Designing a minibinder against holo-[acyl-carrier-protein] synthase

A phenylalanine sits among the strands that form the binding site on bacterial holo-[acyl-carrier-protein] synthase, along with isoleucines, valines and a mix of polar and charged residues. The binder is a three-helix protein of 66 residues. All structures and binding outcomes here are computed estimates, and none has been measured.

Target sequence: MIFGIGTDIVRVGRMQEDLDRFGDRFSERILTSGELLDFRKNANKANFLARRFAAKEATVKAMGTGFRDGIQLHDIEVTHDAQGKPILAFHGRAQEFLQAKNIAVAHISLADEKDHAVAFVTLETN

Starting binder: RSPLQRLAERLIEEQGERARERPAGRLVLEAMVRAYREMRRAGFPFEEPEDIARFVRAVREALARR

Co-folded model of the target and the binder:
């Protein structure tokens, strides 16, 4: 059964502006330590951040919570399968929320074009 | 075609690649295709980020009616 869906659209330029202003503090606020390793290797920094930020925002919208009730940006991690497709990993309060709601499946579709990234998240119960 | 139109089409393509694996994934894909086609017929040009938000609202509404 579909528990919820969520989306977010992020302007890449906004990510570049904040990265220019705040440097590493900005990326560290958004990205998990695992994601930071990938970020440091990626030449297209602002696009990387836009994709990750959109994914995390879409996820908490699908949960119906936002970043409230102790759910934080670092609780939601974007990883990839063997084919390079994005998958979501959950930590901390977000993980506890999914368990309490019997949310067993999280699906993400992630796309970007020139100036924007968009994420679409579907959460399913058993 | 505008960059945001291509973004919507790319999102549908990504959903299509995953839809084969789960019944709920196919339902979402069908809702996305329908919402996209209806917005195109209605003349929405996908030139503003608001058009992406409208697209997603239409998908959510279509799924809620099931």
């Amino acid at each position: 059964m579909i528990f919820g869906i969520g989306t977010d659209i992020v302007r890449v330029g906004r990510m570049q502006e904040d990265l220019d202003r705040f440097g590493d503090r900005f990326s560290e606020r958004i990205l998990t330590s695992g994601e930071l390793l990938d970020f440091r290797k990626n030449a297209n920094k602002a696009n990387f951040l836009a994709r990750r930020f959109a994914a995390k925002e879409a996820t908490v919208k699908a949960m119906g919570t936002g970043f409230r009730d102790g759910i934080q940006l670092h609780d939601i991690e974007v990883t990839h399968d063997a084919q390079g497709k994005p998958i979501l990993a959950f930590h901390g309060r977000a993980q506890e929320f999914l368990q309490a709601k019997n949310i067993a499946v999280a699906h993400i579709s992630l796309a970007d074009e020139k100036d924007h990234a968009v994420a679409f998240v579907t959460l399913e119960t058993n | 075609r505008s960059p945001l139109q291509r973004l919507a089409e790319r999102l549908i393509e990504e959903q299509g690649e995953r839809a084969r694996e789960r019944p709920a994934g196919r339902l979402v894909l069908e809702a996305m295709v329908r919402a996209y086609r209806e917005m195109r017929r209605a003349g929405f040009p996908f030139e503003e980020p608001e058009d992406i938000a409208r697209f997603v609202r239409a998908v959510r509404e279509a799924l809620a009616r099931r």

That phenylalanine, target Phe120, initially meets binder Leu11, Val28, Met32, Val56 and Val59. Each mutant is built on the running best, beginning with the starting binder.

The first mutant has glutamate in place of Val56, which rests on target Thr7 and Phe120 from helix 3. It is predicted to be a far weaker hit than the running best. No reliable pose emerges, perhaps because a charge is poorly tolerated where this position lies against the ring.

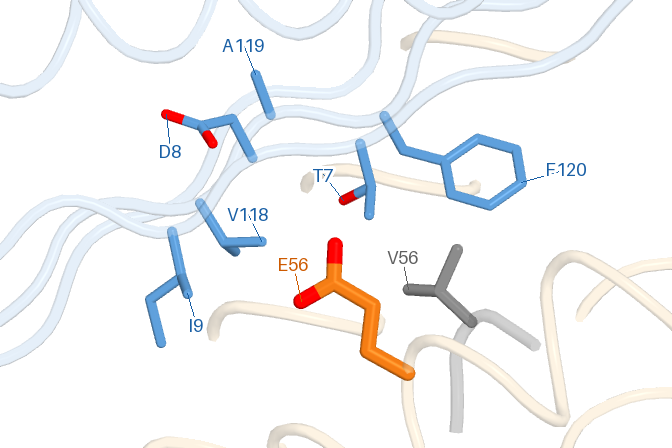
Glutamate (orange) in place of Val56 (gray), overlaid near target Thr7, Ile9 and Phe120 (blue). In every panel, a dashed line is a polar contact in that particular model; a bond that most other predictions lack is treated as absent in the text.

Next comes histidine in place of Arg18, a helix 1 residue that touches target His107 and hydrogen-bonds to the backbone of Pro86 and Ile108. Put simply, the modelled binder sticks far more tightly, and it becomes the running best. His18 lies against target His107 and Thr122 and hydrogen-bonds to Glu124, suggesting that a compact polar ring suits this spot.

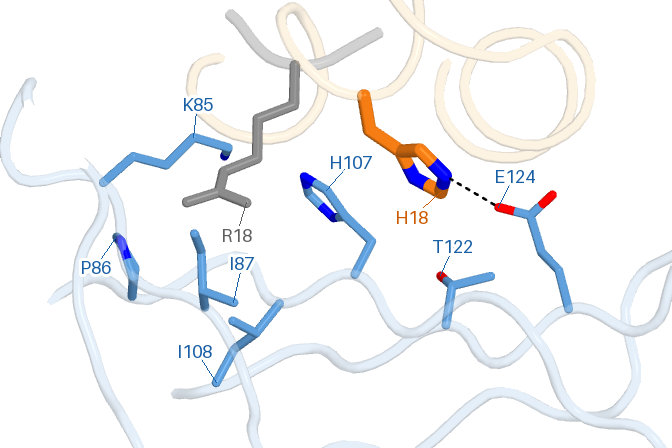
Histidine in place of Arg18, near target His107, Thr122 and Glu124.

Loop residue Arg22 touches target Val105 and forms a salt bridge with Glu124. Should histidine be adopted in its place, the target is expected to be held more weakly. His22 only grazes target Glu124, so the lost polar link is a likely cause.

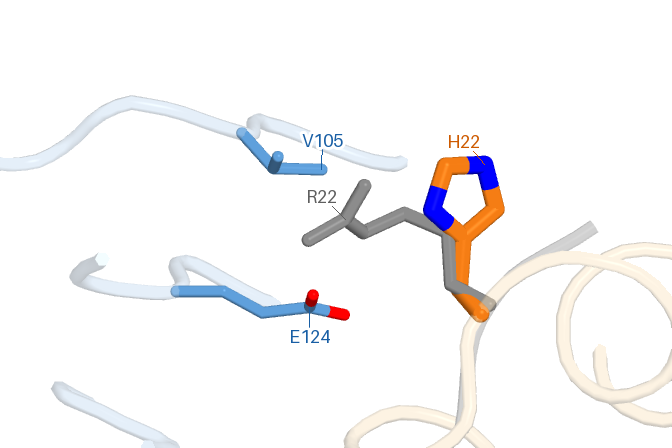
Histidine in place of Arg22, near target Val105 and Glu124.

Another mutant puts serine in place of the same salt-bridging Arg22. It is predicted to associate about as readily as the running best, which keeps its arginine. Ser22 hydrogen-bonds to target Glu124, so a polar link may suffice without a positive charge.

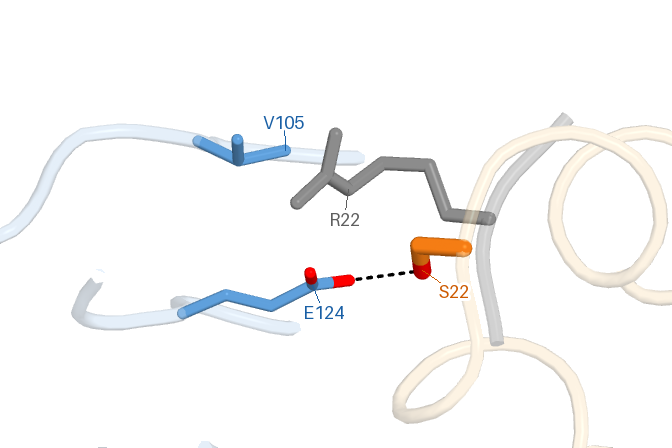
Serine in place of Arg22, near target Val105 and Glu124.

In helix 1, methionine goes in place of Gln15, which hydrogen-bonds to target Ser109. Computed binding is far weaker than that of the running best. The binder docks differently and Met15 finds no consistent partner. In this sequence, the glutamine's bond may help position the helix.

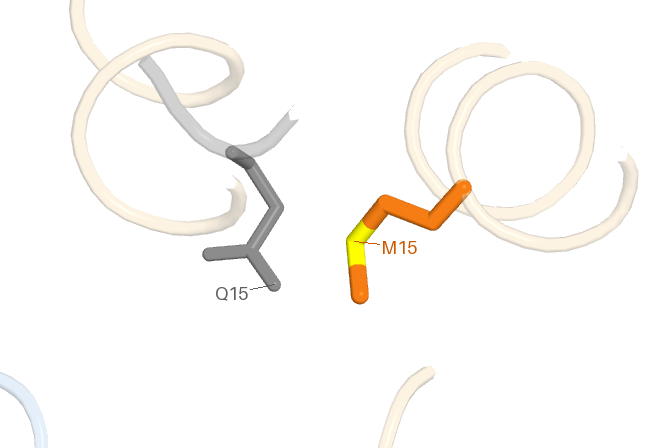
Methionine in place of Gln15, shown in overlay.

Three helix 1 replacements come together: phenylalanine in place of Pro3, histidine in place of Leu4 and leucine in place of Glu14. The old residues touch target Glu113, His116 and Ser109, respectively. This mutant is a far weaker predicted hit. In a different pose, His4 meets target Thr7, Asp8 and Lys61, while binder Phe3 and Leu14 lack stable contacts. No single replacement can be blamed.

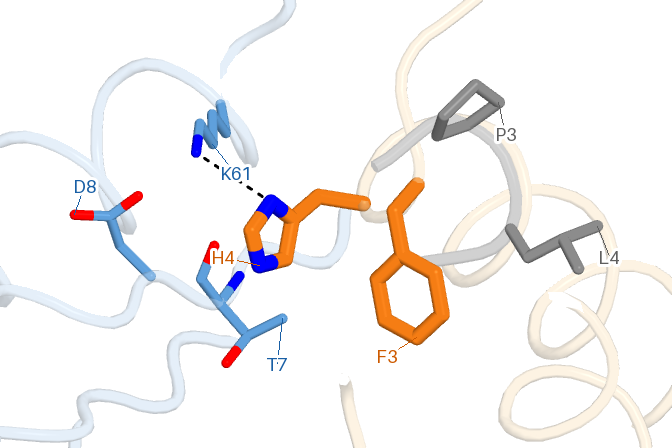
Histidine in place of Leu4 and phenylalanine in place of Pro3, overlaid near target Thr7, Asp8 and Lys61.

The next mutant has glutamine in place of Glu14, methionine in place of Gln15 and phenylalanine in place of Ile52. The first two positions contact target Ser109, and the third, in helix 3, touches target Ile9. Together they make the modelled binder stick far more tightly, and all three are carried forward.

Gln14 adds a hydrogen bond to the backbone of target Leu110, Met15 lies against target Phe120, and Phe52 covers target Ile9 and Val118. Methionine fares badly alone, so its effect depends on its companions. Possibly the new bond steadies helix 1, freeing position 15 for nonpolar packing.

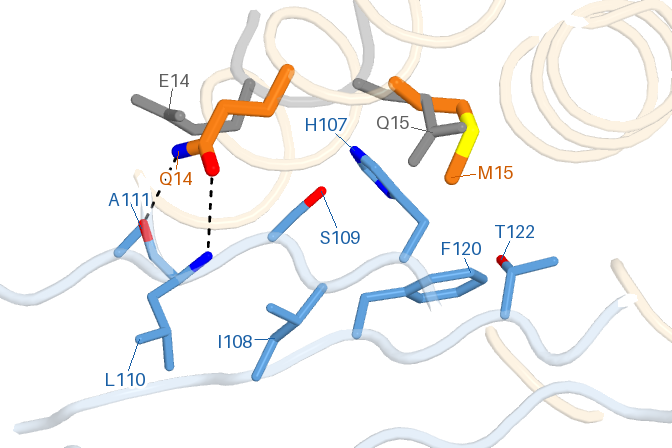
Glutamine in place of Glu14 and methionine in place of Gln15, near target Ser109, Leu110 and Phe120.

Helix 1 residue Leu7 nestles among target Ala111, Asp112, Glu113, His116 and Val118. With tryptophan in its place, the target is expected to be held far more weakly. Trp7 keeps most of these partners, but binder Leu4, Arg10 and Leu11 each lose a contact, suggesting that the bulky ring displaces its neighbours.

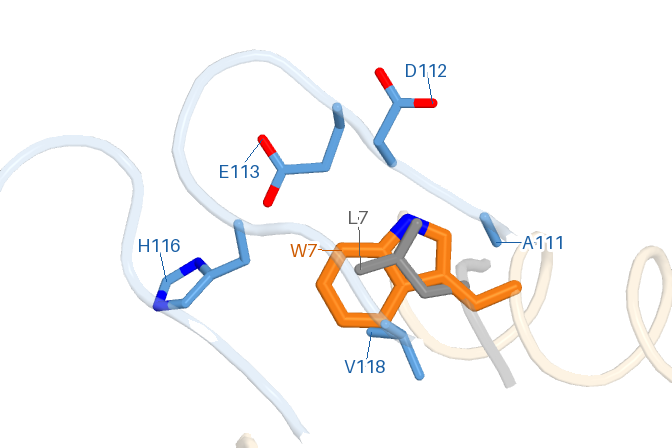
Tryptophan in place of Leu7, near target Ala111, His116 and Val118.

Glutamate in place of Gln14, histidine in place of Met15 and isoleucine in place of Phe52 alter residues that meet target Ser109, Leu110, Phe120, Ile9 and Val118. This mutant is predicted to associate far less readily. The pose shifts, positions 14 and 15 disengage, and Ile52 touches target Thr7 and Ile9 but not Val118. Lost bonding and lost packing may both contribute.

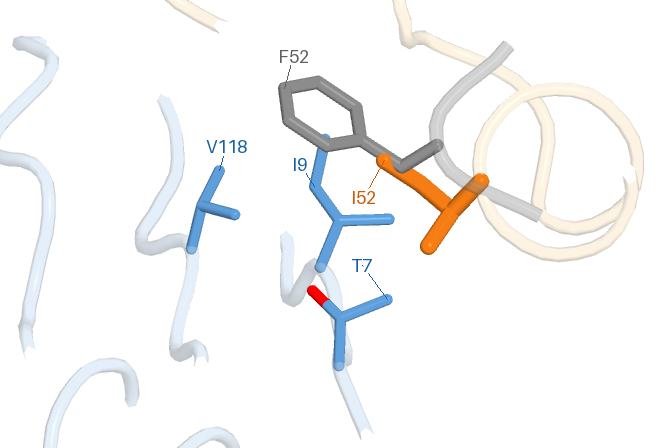
Isoleucine in place of Phe52, near target Thr7, Ile9 and Val118.

Next are phenylalanine in place of Leu7, lysine in place of Arg22 and valine in place of helix 3 residue Pro49. On the target, the first position meets the Ala111 patch, the second Val105 and Glu124, and the third Ile9. Computed binding is far weaker than that of the running best. No dependable pose is found. Crowding at position 7 is plausible, but this mutant does not isolate it.

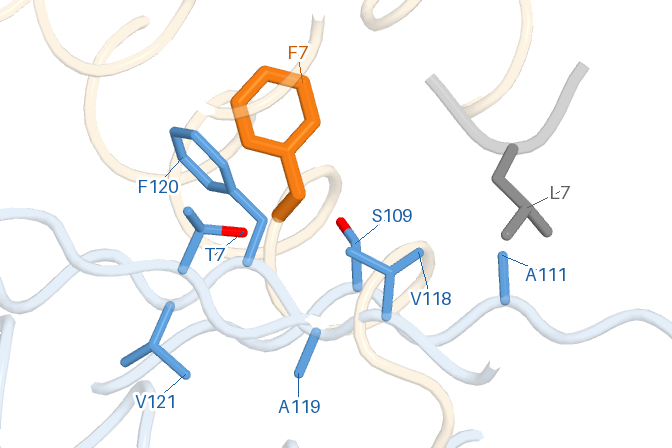
Phenylalanine in place of Leu7, overlaid near target Ala111, Val118 and Phe120.

Another mutant carries phenylalanine in place of Leu11, valine in place of Gln14 and valine in place of Leu27. Leu11 touches target Ser109, Val118 and Phe120, Gln14 bonds to target Leu110, and Leu27 in helix 2 meets target Ile2. It is a far weaker predicted hit. The binder sits differently, with none of the new residues steadily engaged, perhaps through added bulk and a lost hydrogen bond.

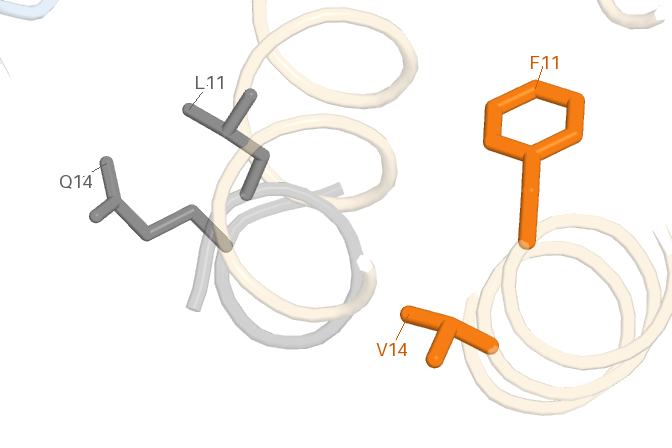
Phenylalanine in place of Leu11 and valine in place of Gln14, shown in overlay.

In helix 2, alanine goes in place of Gly25, which just brushes target Glu124. Put simply, the modelled binder sticks less tightly. Ala25 makes only glancing contacts, and binder His18 loses its bond to target Glu124, although salt bridges to target Glu113 appear elsewhere. The added methyl may disturb a close fit.

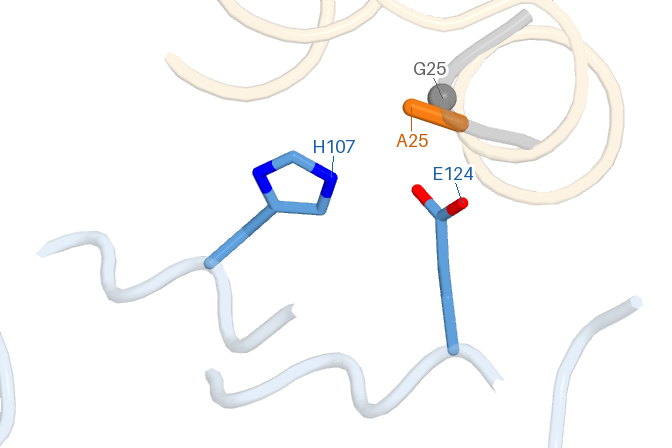
Alanine in place of Gly25, near target His107 and Glu124.

Aspartate in place of Leu7 comes with leucine in place of Arg60 and glutamate in place of Leu63. Leu7 occupies the target's Ala111 patch, while in helix 3 Arg60 bonds to the backbone of target Ile5 and Leu63 covers target Ile2 and Ile5. Should these be adopted, the predicted hold is far weaker. No trustworthy pose results, possibly because two nonpolar contacts become charged and a backbone bond is removed.

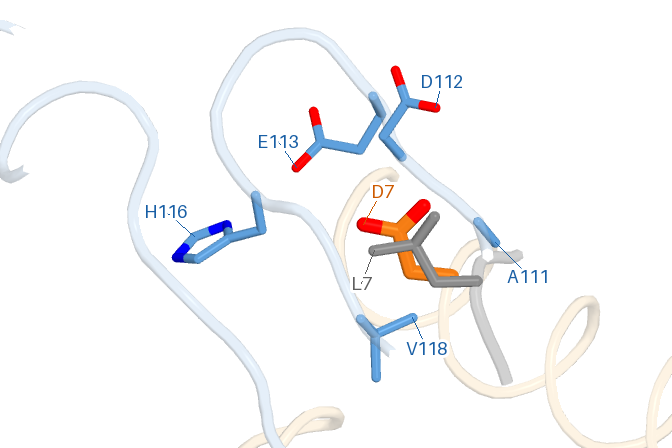
Aspartate in place of Leu7, overlaid near target Ala111, Asp112 and Glu113.

Alanine in place of Leu63 changes only the residue covering target Ile2 and Ile5. This mutant is expected to associate far less readily. Ala63 scarcely reaches either isoleucine, and binder Val28, Phe55 and Val56 also lose contacts, so the leucine probably supports a wider hydrophobic cluster.

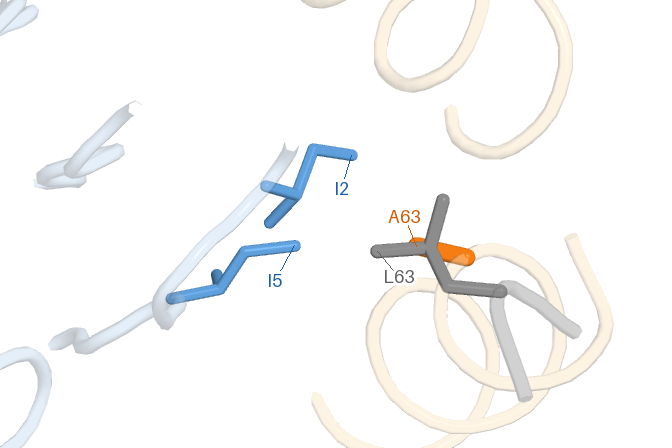
Alanine in place of Leu63, near target Ile2 and Ile5.

Asparagine goes in place of His18, which touches target His107 and bonds to Glu124. Computed binding is far weaker than that of the running best. The pose shifts, Asn18 has no regular partner, and binder Met15 leaves target Phe120. Polarity alone seems insufficient without histidine's shape and reach.

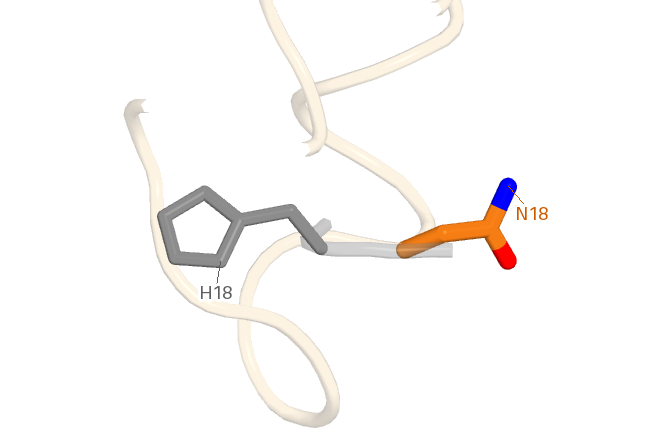
Asparagine in place of His18, shown in overlay.

Glutamate is tried again in place of Val56, which now touches target Ile5, Gly6 and Thr7. This mutant is a stronger predicted hit and becomes the running best. Glu56 lies along target Gly6 and Thr7 and hydrogen-bonds to the Thr7 backbone. Unlike in the starting binder, the valine being replaced does not rest on target Phe120, which may explain the opposite outcome.

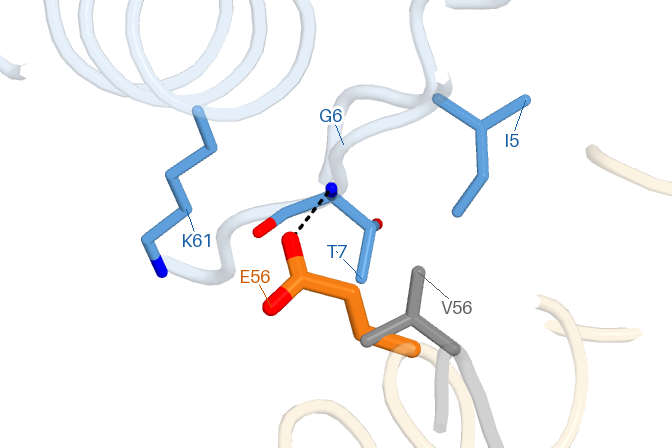
Glutamate in place of Val56, near target Ile5, Gly6, Thr7 and Lys61.

At the start of helix 1, lysine goes in place of Pro3, which touches target Glu113. The modelled binder sticks about as before, and proline stays. Lys3 forms salt bridges with target Glu113 and Asp115, and the contacts do not explain why these bring no gain.

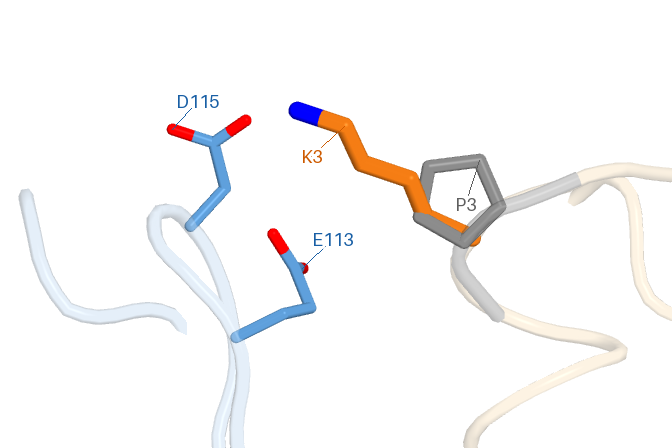
Lysine in place of Pro3, near target Glu113 and Asp115.

The best design overall carries Gln14, Met15, His18, Phe52 and Glu56. Its interface is confidently modelled, and its predicted binding is far stronger than the starting binder's.

Final binder: RSPLQRLAERLIEQMGEHARERPAGRLVLEAMVRAYREMRRAGFPFEEPEDFARFERAVREALARR

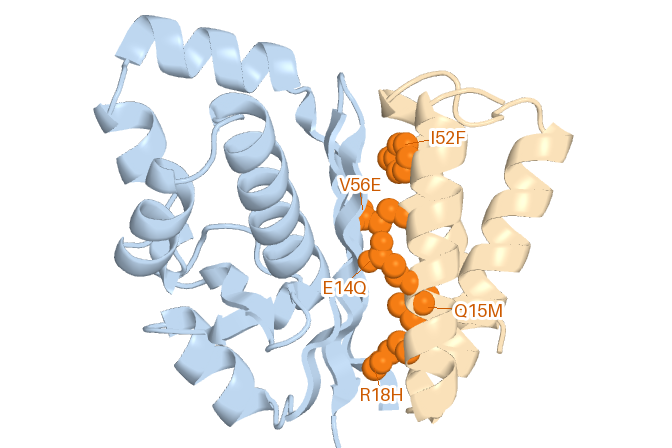
The final complex, with the target pale blue, the binder pale orange and side chains that differ from the start as orange spheres.

The predictions favor a nonpolar centre over target Phe120 and Val118, supplied by binder Leu11, Met15, Val28, Met32, Phe52, Phe55 and Val59. They favor leucine at binder position 7, against the target's Ala111 patch, and at position 63, against target Ile2 and Ile5.

Around that centre they favor well-placed polar groups. Binder Arg10, Gln14, Glu56 and Arg60 bond to the target backbone, while His18 and either arginine or serine at position 22 engage target Glu124. They disfavor a bulky ring at binder position 7, a small side chain at 63, asparagine at 18, histidine at 22 and even a methyl at 25. Met15 and Glu56 are favored only alongside other replacements, so neither should be assumed to transfer alone.